# Designing a nanobody against a DUF7674 domain protein

The target is a DUF7674 domain-containing protein from Bacteroidota: MNDFEKLDIFISKIVKDKLYEMVPEYSYYENEETGIYFFMNEFTSALIDEIEQSQSNKFIDNSFEFINSLGESHNLEIVNIVKVGVLEILYTSEKLKREKIEELLSEKLKPIFRSFSKYYY

The starting nanobody, numbered sequentially along its chain: QVQLQESGGGLVQAGGSLRLSCAASGSISRGYAMGWYRQAPGKEREFVATILGMVLPYYADSVKGRFTISRDNAKNTVYLQMNSLKPEDTAVYYCAVGLLFVSGGGFRPDYWGQGTQVTVSS

Structure prediction before any mutation:
């Protein structure tokens, strides 16, 4: 196992473990070969569906606490996982109001979220 | 199942440019990246570039600054703009779709195209 494979396994474990710790409402059974970006996209899809059905609940609140906590990381790979695994999906969802989502993001993530306007209408 | 069709290969003089395209049939999950590998005669297939979403590209060191990967999600198509081509870029270029893991060696193709020949003459 090369150094990149070890780092990939380590980063993925950190992010997944933190999600399950912070968002106990989320239940997802993956096979062993699911990549971290695919995993986070599935989580984000579940979050979008819940936001569409509800104004607020424990799952939504805990999910944004988790997302924002990852955004505080000094590890660029974790920030990229948030940017493309979560924020891009939230920004492009036709089910959500971008202004409402931005209000739930940390000050660190707000400019990253807004930057998607360069790529999407 | 995803099927991939490359186009845009050909013969070009050193210093020239080519643009490769790869159209995917079927649905590609948002968690999947699209990218390019290449294989020169007598060599192993090697990574060239990948892109996740619209905004997260990765490049092999040998092509950084010369090649640009881009994606049109509405057309389910990935592009490789190849500038400042060198004879060393001569290869069959393969479109690939797969999972993107964290940096460096993190792209793991699940689907491959048939390949398109790029030949760079000196």
């Amino acid at each position: 196992m090369n150094d990149f494979e070890k780092l990939d396994i380590f980063i993925s474990k950190i992010v997944k473990d933190k999600l399950y710790e912070m968002v106990p409402e989320y239940s997802y059974y993956e096979n062993e070969e699911t990549g971290i970006y695919f995993f986070m996209n599935e989580f984000t899809s579940a979050l979008i569906d819940e936001i569409e059905q509800s104004q607020s609940n424990k799952f939504i609140d805990n999910s944004f606490e988790f997302i924002n906590s990852l955004g505080e990381s000094h590890n660029l790979e974790i920030v990229n996982i948030v940017k493309v695994g979560v924020l891009e999906i939230l920004y492009t969802s036709e089910k959500l109001k971008r202004e409402k989502i931005e209000e739930l993001l940390s000050e660190k993530l707000k400019p990253i979220f807004r930057s998607f306007s360069k790529y999407y209408y | 199942q995803v099927q991939l069709q490359e186009s845009g290969g050909g013969l070009v003089q050193a210093g020239g440019s080519l643009r490769l395209s790869c159209a995917a049939s079927g649905s590609i999950s948002r968690g999947y990246a699209m990218g390019w590998y290449r294989q020169a005669p007598g060599k192993e297939r090697e990574f060239v570039a990948t892109i996740l979403g619209m905004v997260l590209p990765y490049y092999a060191d040998s092509v950084k600054g010369r090649f640009t990967i881009s994606r049109d999600n509405a057309k389910n198509t990935v592009y490789l703009q190849m500038n400042s081509l060198k004879p060393e870029d001569t290869a069959v270029y393969y479109c690939a779709v797969g999972l993107l893991f964290v940096s460096g060696g993190g792209f793991r193709p699940d689907y491959w195209g048939q390949g398109t020949q790029v030949t760079v003459s000196s």

All structures and effects on binding described here come from prediction, not from laboratory measurement.

1. Binder Gly53 in CDR2 grazes target Glu88, while in CDR3, Leu99 rests on target Phe38 and Phe101 on target Thr34 and Gly35. True or false: relative to the starting design, our first incumbent, Gly53→Tyr, Leu99→Ser and Phe101→Tyr together would favor binding? Result: False; they are predicted to disfavor it. No reliable binding pose emerges, and the blame cannot be assigned to any one substitution.

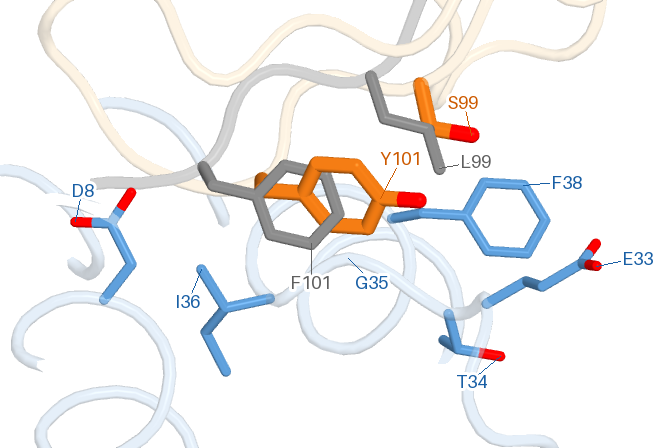
Phe101→Tyr and Leu99→Ser near target Thr34, Gly35 and Phe38, with old side chains gray, new ones orange and target residues blue. The close-ups each come from a single predicted structure, whose polar contacts are dashed; the text follows the consensus of the predictions, so the two can differ.

2. Binder Leu52 in CDR2 lies against target Tyr37 and Val84. What is the impact of Leu52→Ile on binding strength? Result: Predicted strength is about the same, and the incumbent stays. Isoleucine keeps both partners, though binder Phe101 loses target Gly35. This hydrophobic patch seems to accept either isomer.

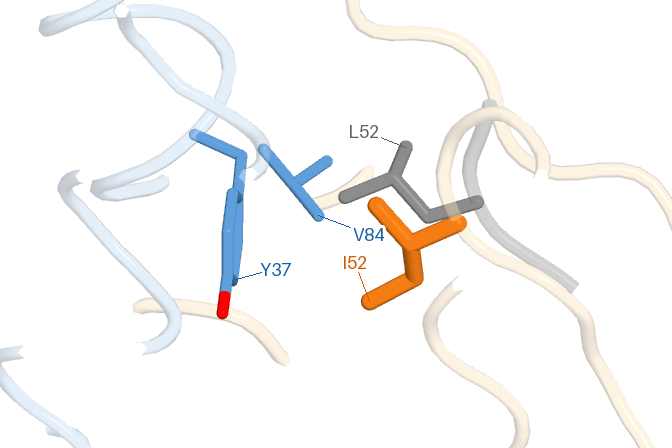
Leu52→Ile beside target Tyr37 and Val84.

3. Binder Ser29 in CDR1 just brushes target Phe38. Does Ser29→Thr do anything to binding at all? Result: Yes, it weakens predicted binding. The variant cannot be placed with confidence. Branching next to the backbone may suit this loop position poorly, but no contact shows it.

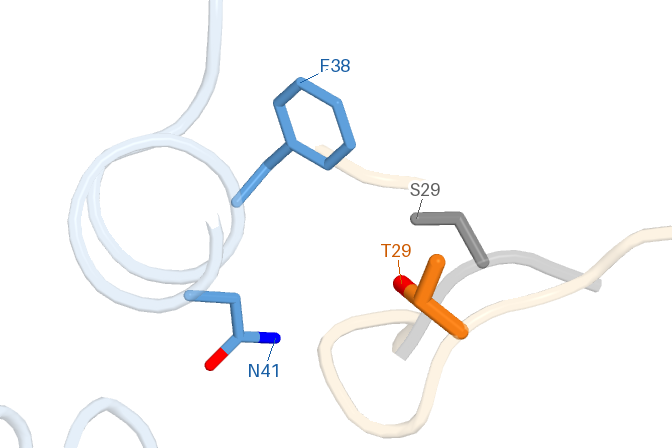
Ser29→Thr near target Phe38 and Asn41.

4. Binder Gly106 in CDR3 has no lasting contact with the target. If Gly106→Ile were made, would you expect a stronger or weaker binder? Result: Weaker, by prediction, with no dependable pose. The contacts offer no explanation, though the loop may need glycine's freedom to turn.

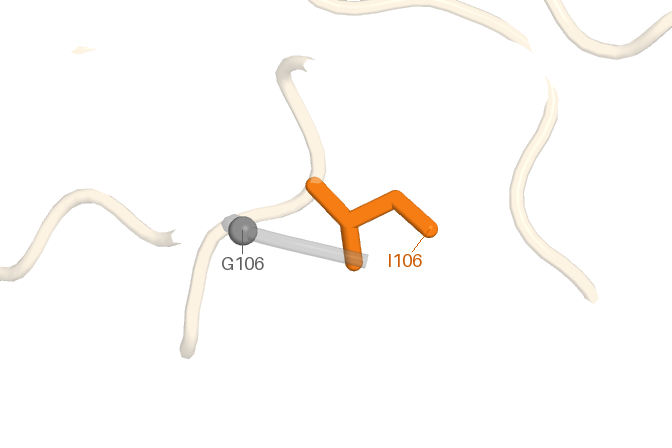
Gly106→Ile, with the variant overlaid on the earlier pose and no target residue close enough to draw.

5. Binder Leu99 rests on target Phe38, Ser103 hydrogen-bonds to target Glu77, and Gly104 has no steady partner. Following Leu99→Trp, Ser103→Arg and Gly104→Thr, how does the binder compare with the incumbent? Result: It is predicted to bind worse, and its placement is uncertain. Arginine might seem a natural partner for glutamate, but all three substitutions add bulk, which may crowd CDR3.

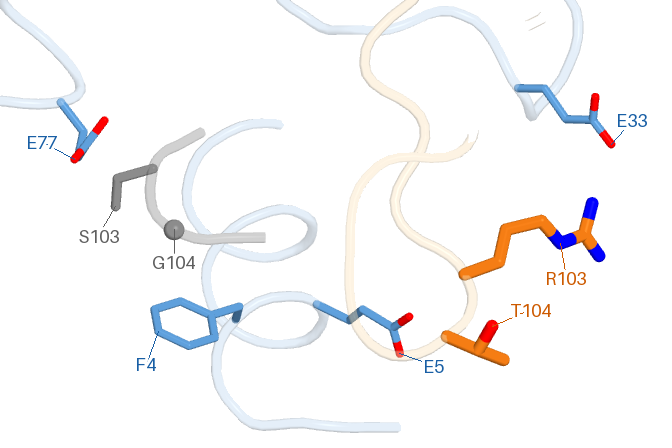
Ser103→Arg and Gly104→Thr near target Phe4 and Glu77, with the variant overlaid on the earlier pose.

6. Binder Ser29 and Leu99 both touch target Phe38, the serine only faintly, and Gly53 grazes target Glu88. True or false: Ser29→Asn, Gly53→Ile and Leu99→Asn together would favor binding? Result: False; predicted binding suffers, and no convincing pose is found. As in step 1, Gly53 gains a large side chain and Leu99 turns polar, so either could be responsible, as could the change at position 29.

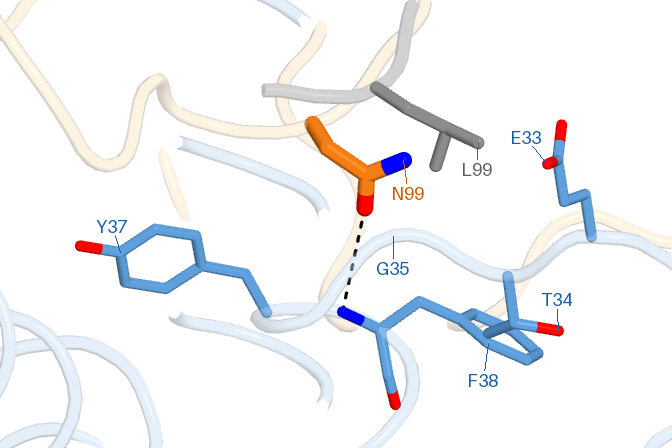
Leu99→Asn near target Tyr37 and Phe38.

7. Binder Gly105 in CDR3 skims target Phe4. What does Gly105→Ala do to binding strength? Result: Computed strength is essentially unaffected, and the incumbent stays. Alanine skims Phe4 too, so there appears to be room for a methyl group but little to gain from it.

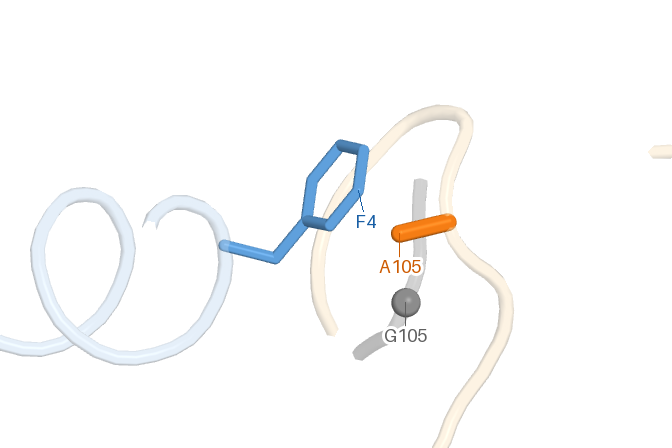
Gly105→Ala beside target Phe4.

8. Binder Tyr58 in CDR2 lightly touches target Tyr37, Glu77 and Asn80. Does Tyr58→Lys affect binding at all? Result: Yes, it weakens modelled binding and leaves the pose in doubt. A positive charge near Glu77 apparently cannot replace the ring, which may support the loop more than its faint contacts suggest.

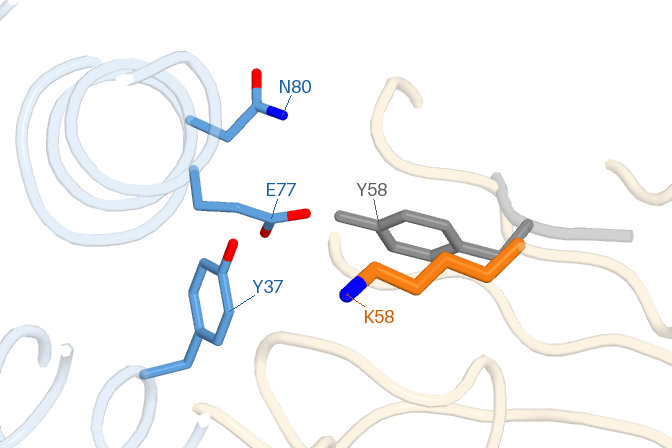
Tyr58→Lys near target Tyr37, Glu77 and Asn80.

9. Binder Ser29 brushes target Phe38, Leu99 rests on that same ring, and Pro57 in CDR2 has no steady contact. If Ser29→Asn, Pro57→Ile and Leu99→Ser were made, would you call the result stronger or weaker? Result: Far stronger in the prediction, and this becomes the incumbent. Asn29 lies against Phe38 and hydrogen-bonds to target Glu42, while Ile57 and Ser99 make no lasting contact. The longer reach of the amide is a plausible benefit, but no substitution is isolated. Asn29 and Ser99 each appeared in a losing combination earlier, both times alongside a replacement of Gly53.

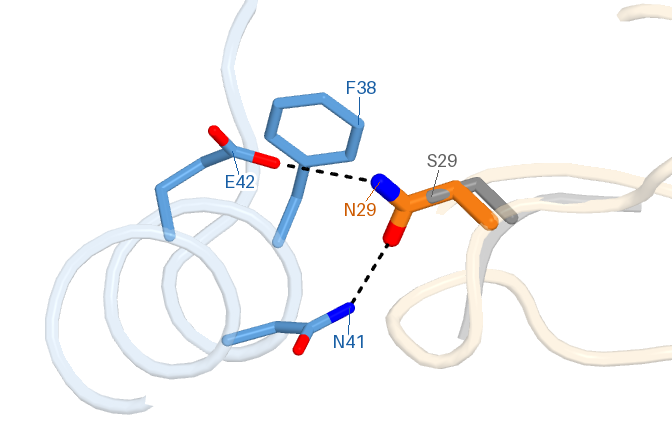
Ser29→Asn beside target Phe38, Asn41 and Glu42.

10. In this incumbent, binder Leu100 in CDR3 just reaches target Tyr37. Following Leu100→Ser, how does the binder compare? Result: It is predicted to bind worse. Serine hydrogen-bonds to the backbone of target Glu33, and binder Arg30, Phe101 and Val102 gain contacts with target Thr92, Tyr37 and Phe4, respectively. However, Val102 loses its packing with target Asp8 and Ile11 and its backbone hydrogen bond to Asp8. The new contacts seem a poor trade for that anchor.

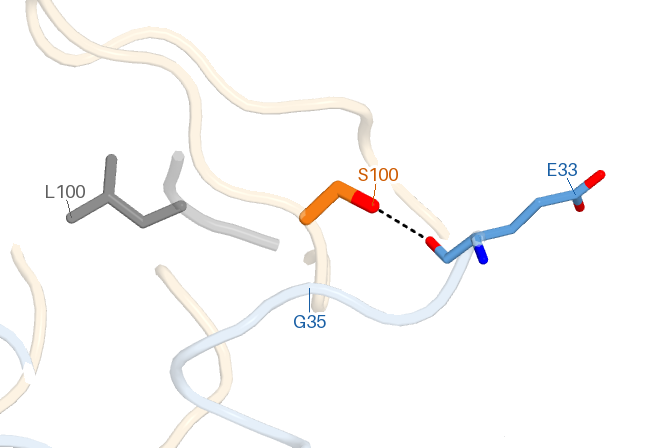
Leu100→Ser near target Glu33 and Gly35, with the old binder overlaid on the new pose.

11. Binder Val55 in CDR2 sits against target Lys83, Phe116 and Tyr119. True or false: Val55→Pro would favor binding? Result: False; predicted binding is about the same, and the incumbent stays. Proline keeps all three partners and adds target Val84, suggesting that either compact nonpolar residue will serve.

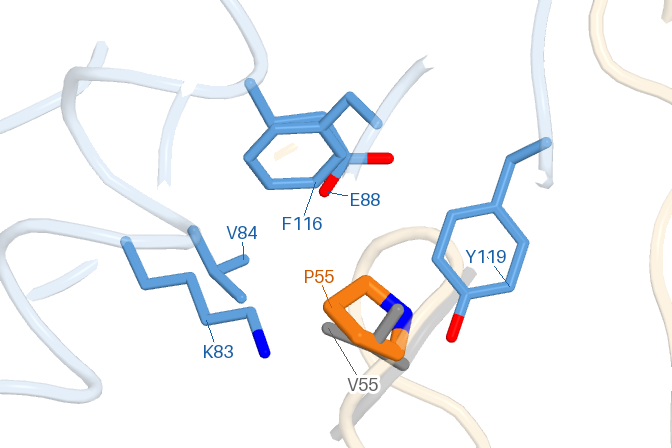
Val55→Pro among target Lys83, Val84, Phe116 and Tyr119.

12. Binder Phe101 now leans on target Asp8. What is the impact of Phe101→Leu? Result: Predicted binding strength increases, and the substitution joins the incumbent. Leucine leans on Asp8 as well, so the contacts do not explain the gain. A smaller, more flexible side chain may simply settle better against this helix.

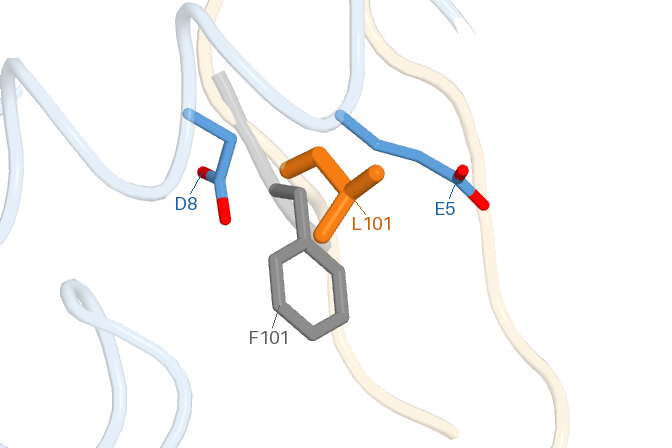
Phe101→Leu beside target Glu5 and Asp8.

13. With Leu101 as its neighbor, binder Leu100 rests against target Tyr37. Does Leu100→Ser do anything to binding in this setting? Result: Yes, it greatly weakens predicted binding. Serine only grazes target Glu33 and Gly35. Binder Leu101 trades Asp8 for Tyr37, and Val102 again loses its packing and hydrogen bond with Asp8. Leu100 probably holds the loop in register for its neighbors.

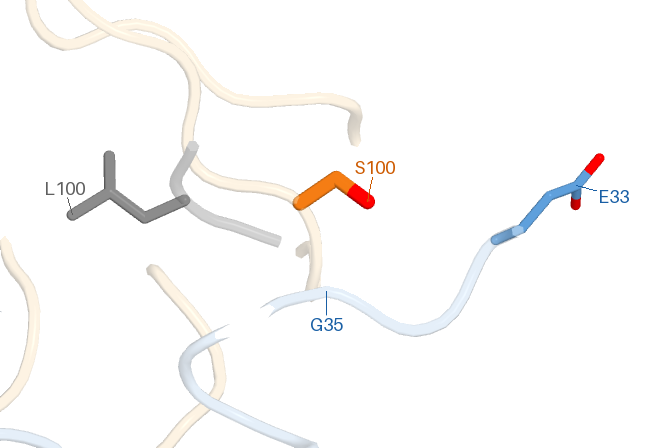
Leu100→Ser near target Glu33 and Gly35, with the old binder overlaid on the new pose.

14. Binder Gly53 lies in slight contact with target Val84 and Glu88. Would Gly53→Asp make a stronger or weaker binder? Result: Far weaker, as computed, with no trustworthy pose. Repulsion from Glu88 may contribute, but designs with uncharged tyrosine or isoleucine here also lost, albeit with other substitutions. A lack of room, or a backbone shape that needs glycine, would fit all three.

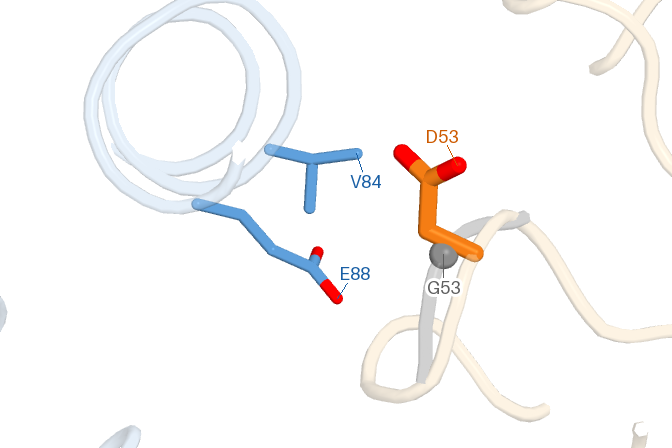
Gly53→Asp beside target Val84 and Glu88.

15. Binder Val102 nestles among target Leu7, Asp8, Ile11, Glu77 and Ile81, with a backbone hydrogen bond to Asp8. Following Val102→Ala, how does the binder compare with the incumbent? Result: It is predicted to bind better and becomes the incumbent. Alanine keeps only the Asp8 bond and the Ile11 contact, but binder Ser103 gains a hydrogen bond to the backbone of target Phe4, and the Gly104 backbone gains one to Glu77. The smaller side chain likely lets the loop sit closer.

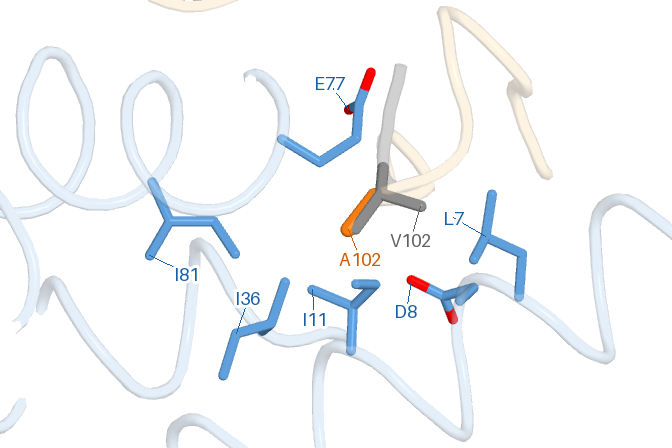
Val102→Ala among target Leu7, Asp8, Ile11, Glu77 and Ile81.

16. Binder Val55 contacts target Lys83, Phe116 and Tyr119, Leu100 contacts target Tyr37, and Gly106 has no steady partner. True or false: Val55→Pro, Leu100→Ser and Gly106→Ile together would favor binding? Result: False; they are predicted to disfavor it strongly, and the pose shifts. Pro55 adds target Val84, Ser100 only skims target Asp8, Gly35 and Tyr37, and Ile106 grazes target Phe4. Binder Leu56 loses Tyr37, and Ala102 loses both Asp8 and Ile11. Ser100 and Ile106 are the likelier causes, since each lost on its own while Pro55 was neutral.

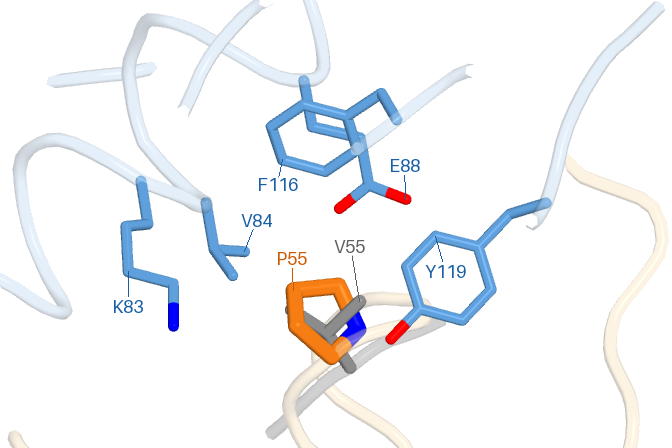
Val55→Pro among target Lys83, Val84, Phe116 and Tyr119.

17. Binder Leu56 in CDR2 fits against target Tyr37, Asn80 and Val84. What is the impact of Leu56→Thr? Result: Predicted binding strength falls sharply, and no reliable pose remains. Threonine is shorter and more polar, and probably cannot cover this largely hydrophobic patch.

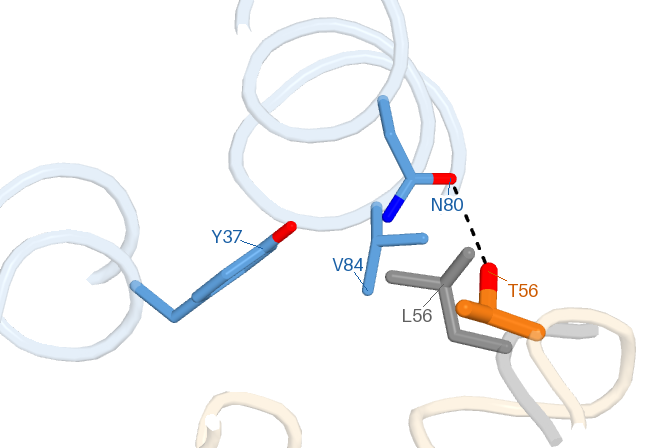
Leu56→Thr near target Tyr37, Asn80 and Val84.

The best design overall comes from step 15 and carries Ser29→Asn, Pro57→Ile, Leu99→Ser, Phe101→Leu and Val102→Ala. It is predicted to bind far better than the start, with a confidently modelled interface.

Its sequence is: QVQLQESGGGLVQAGGSLRLSCAASGSINRGYAMGWYRQAPGKEREFVATILGMVLIYYADSVKGRFTISRDNAKNTVYLQMNSLKPEDTAVYYCAVGSLLASGGGFRPDYWGQGTQVTVSS

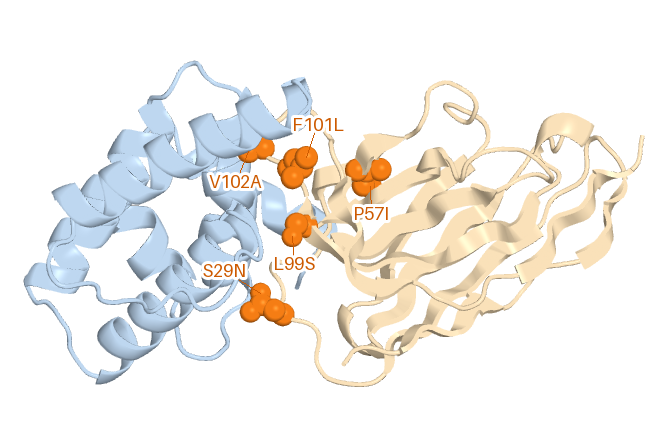
The whole final complex, with the target pale blue, the binder pale orange and side chains that differ from the start as orange spheres.

What, then, does this target want? In CDR2, the predictions favor nonpolar side chains on its largely hydrophobic helical surface: leucine or isoleucine at binder position 52 and leucine at 56 against target Tyr37 and Val84, and valine or proline at 55 against target Lys83, Phe116 and Tyr119. Binder Met54, never varied, touches target Tyr119 and Tyr120 and bonds to Glu88 through its backbone.

In CDR1, the best design uses hydrogen-bonding side chains. Binder Asn29 lies on target Phe38 and bonds to Asn41 and Glu42, while the unvaried Arg30 touches target Ile89 and bonds to Thr92.

In CDR3, the predictions favor two leucines followed by small residues. Binder Leu100 rests on target Tyr37 and Leu101 on target Phe4 and Asp8, while Ala102, Ser103 and Gly104 hydrogen-bond to target Asp8, Phe4 and Glu77, largely through backbone atoms.

The predictions argue against replacing binder Gly53 or Gly106, against threonine at 29 or 56, against lysine at 58, and above all against giving up a well-placed leucine, as at 100, for a small polar residue that lets the loop slip.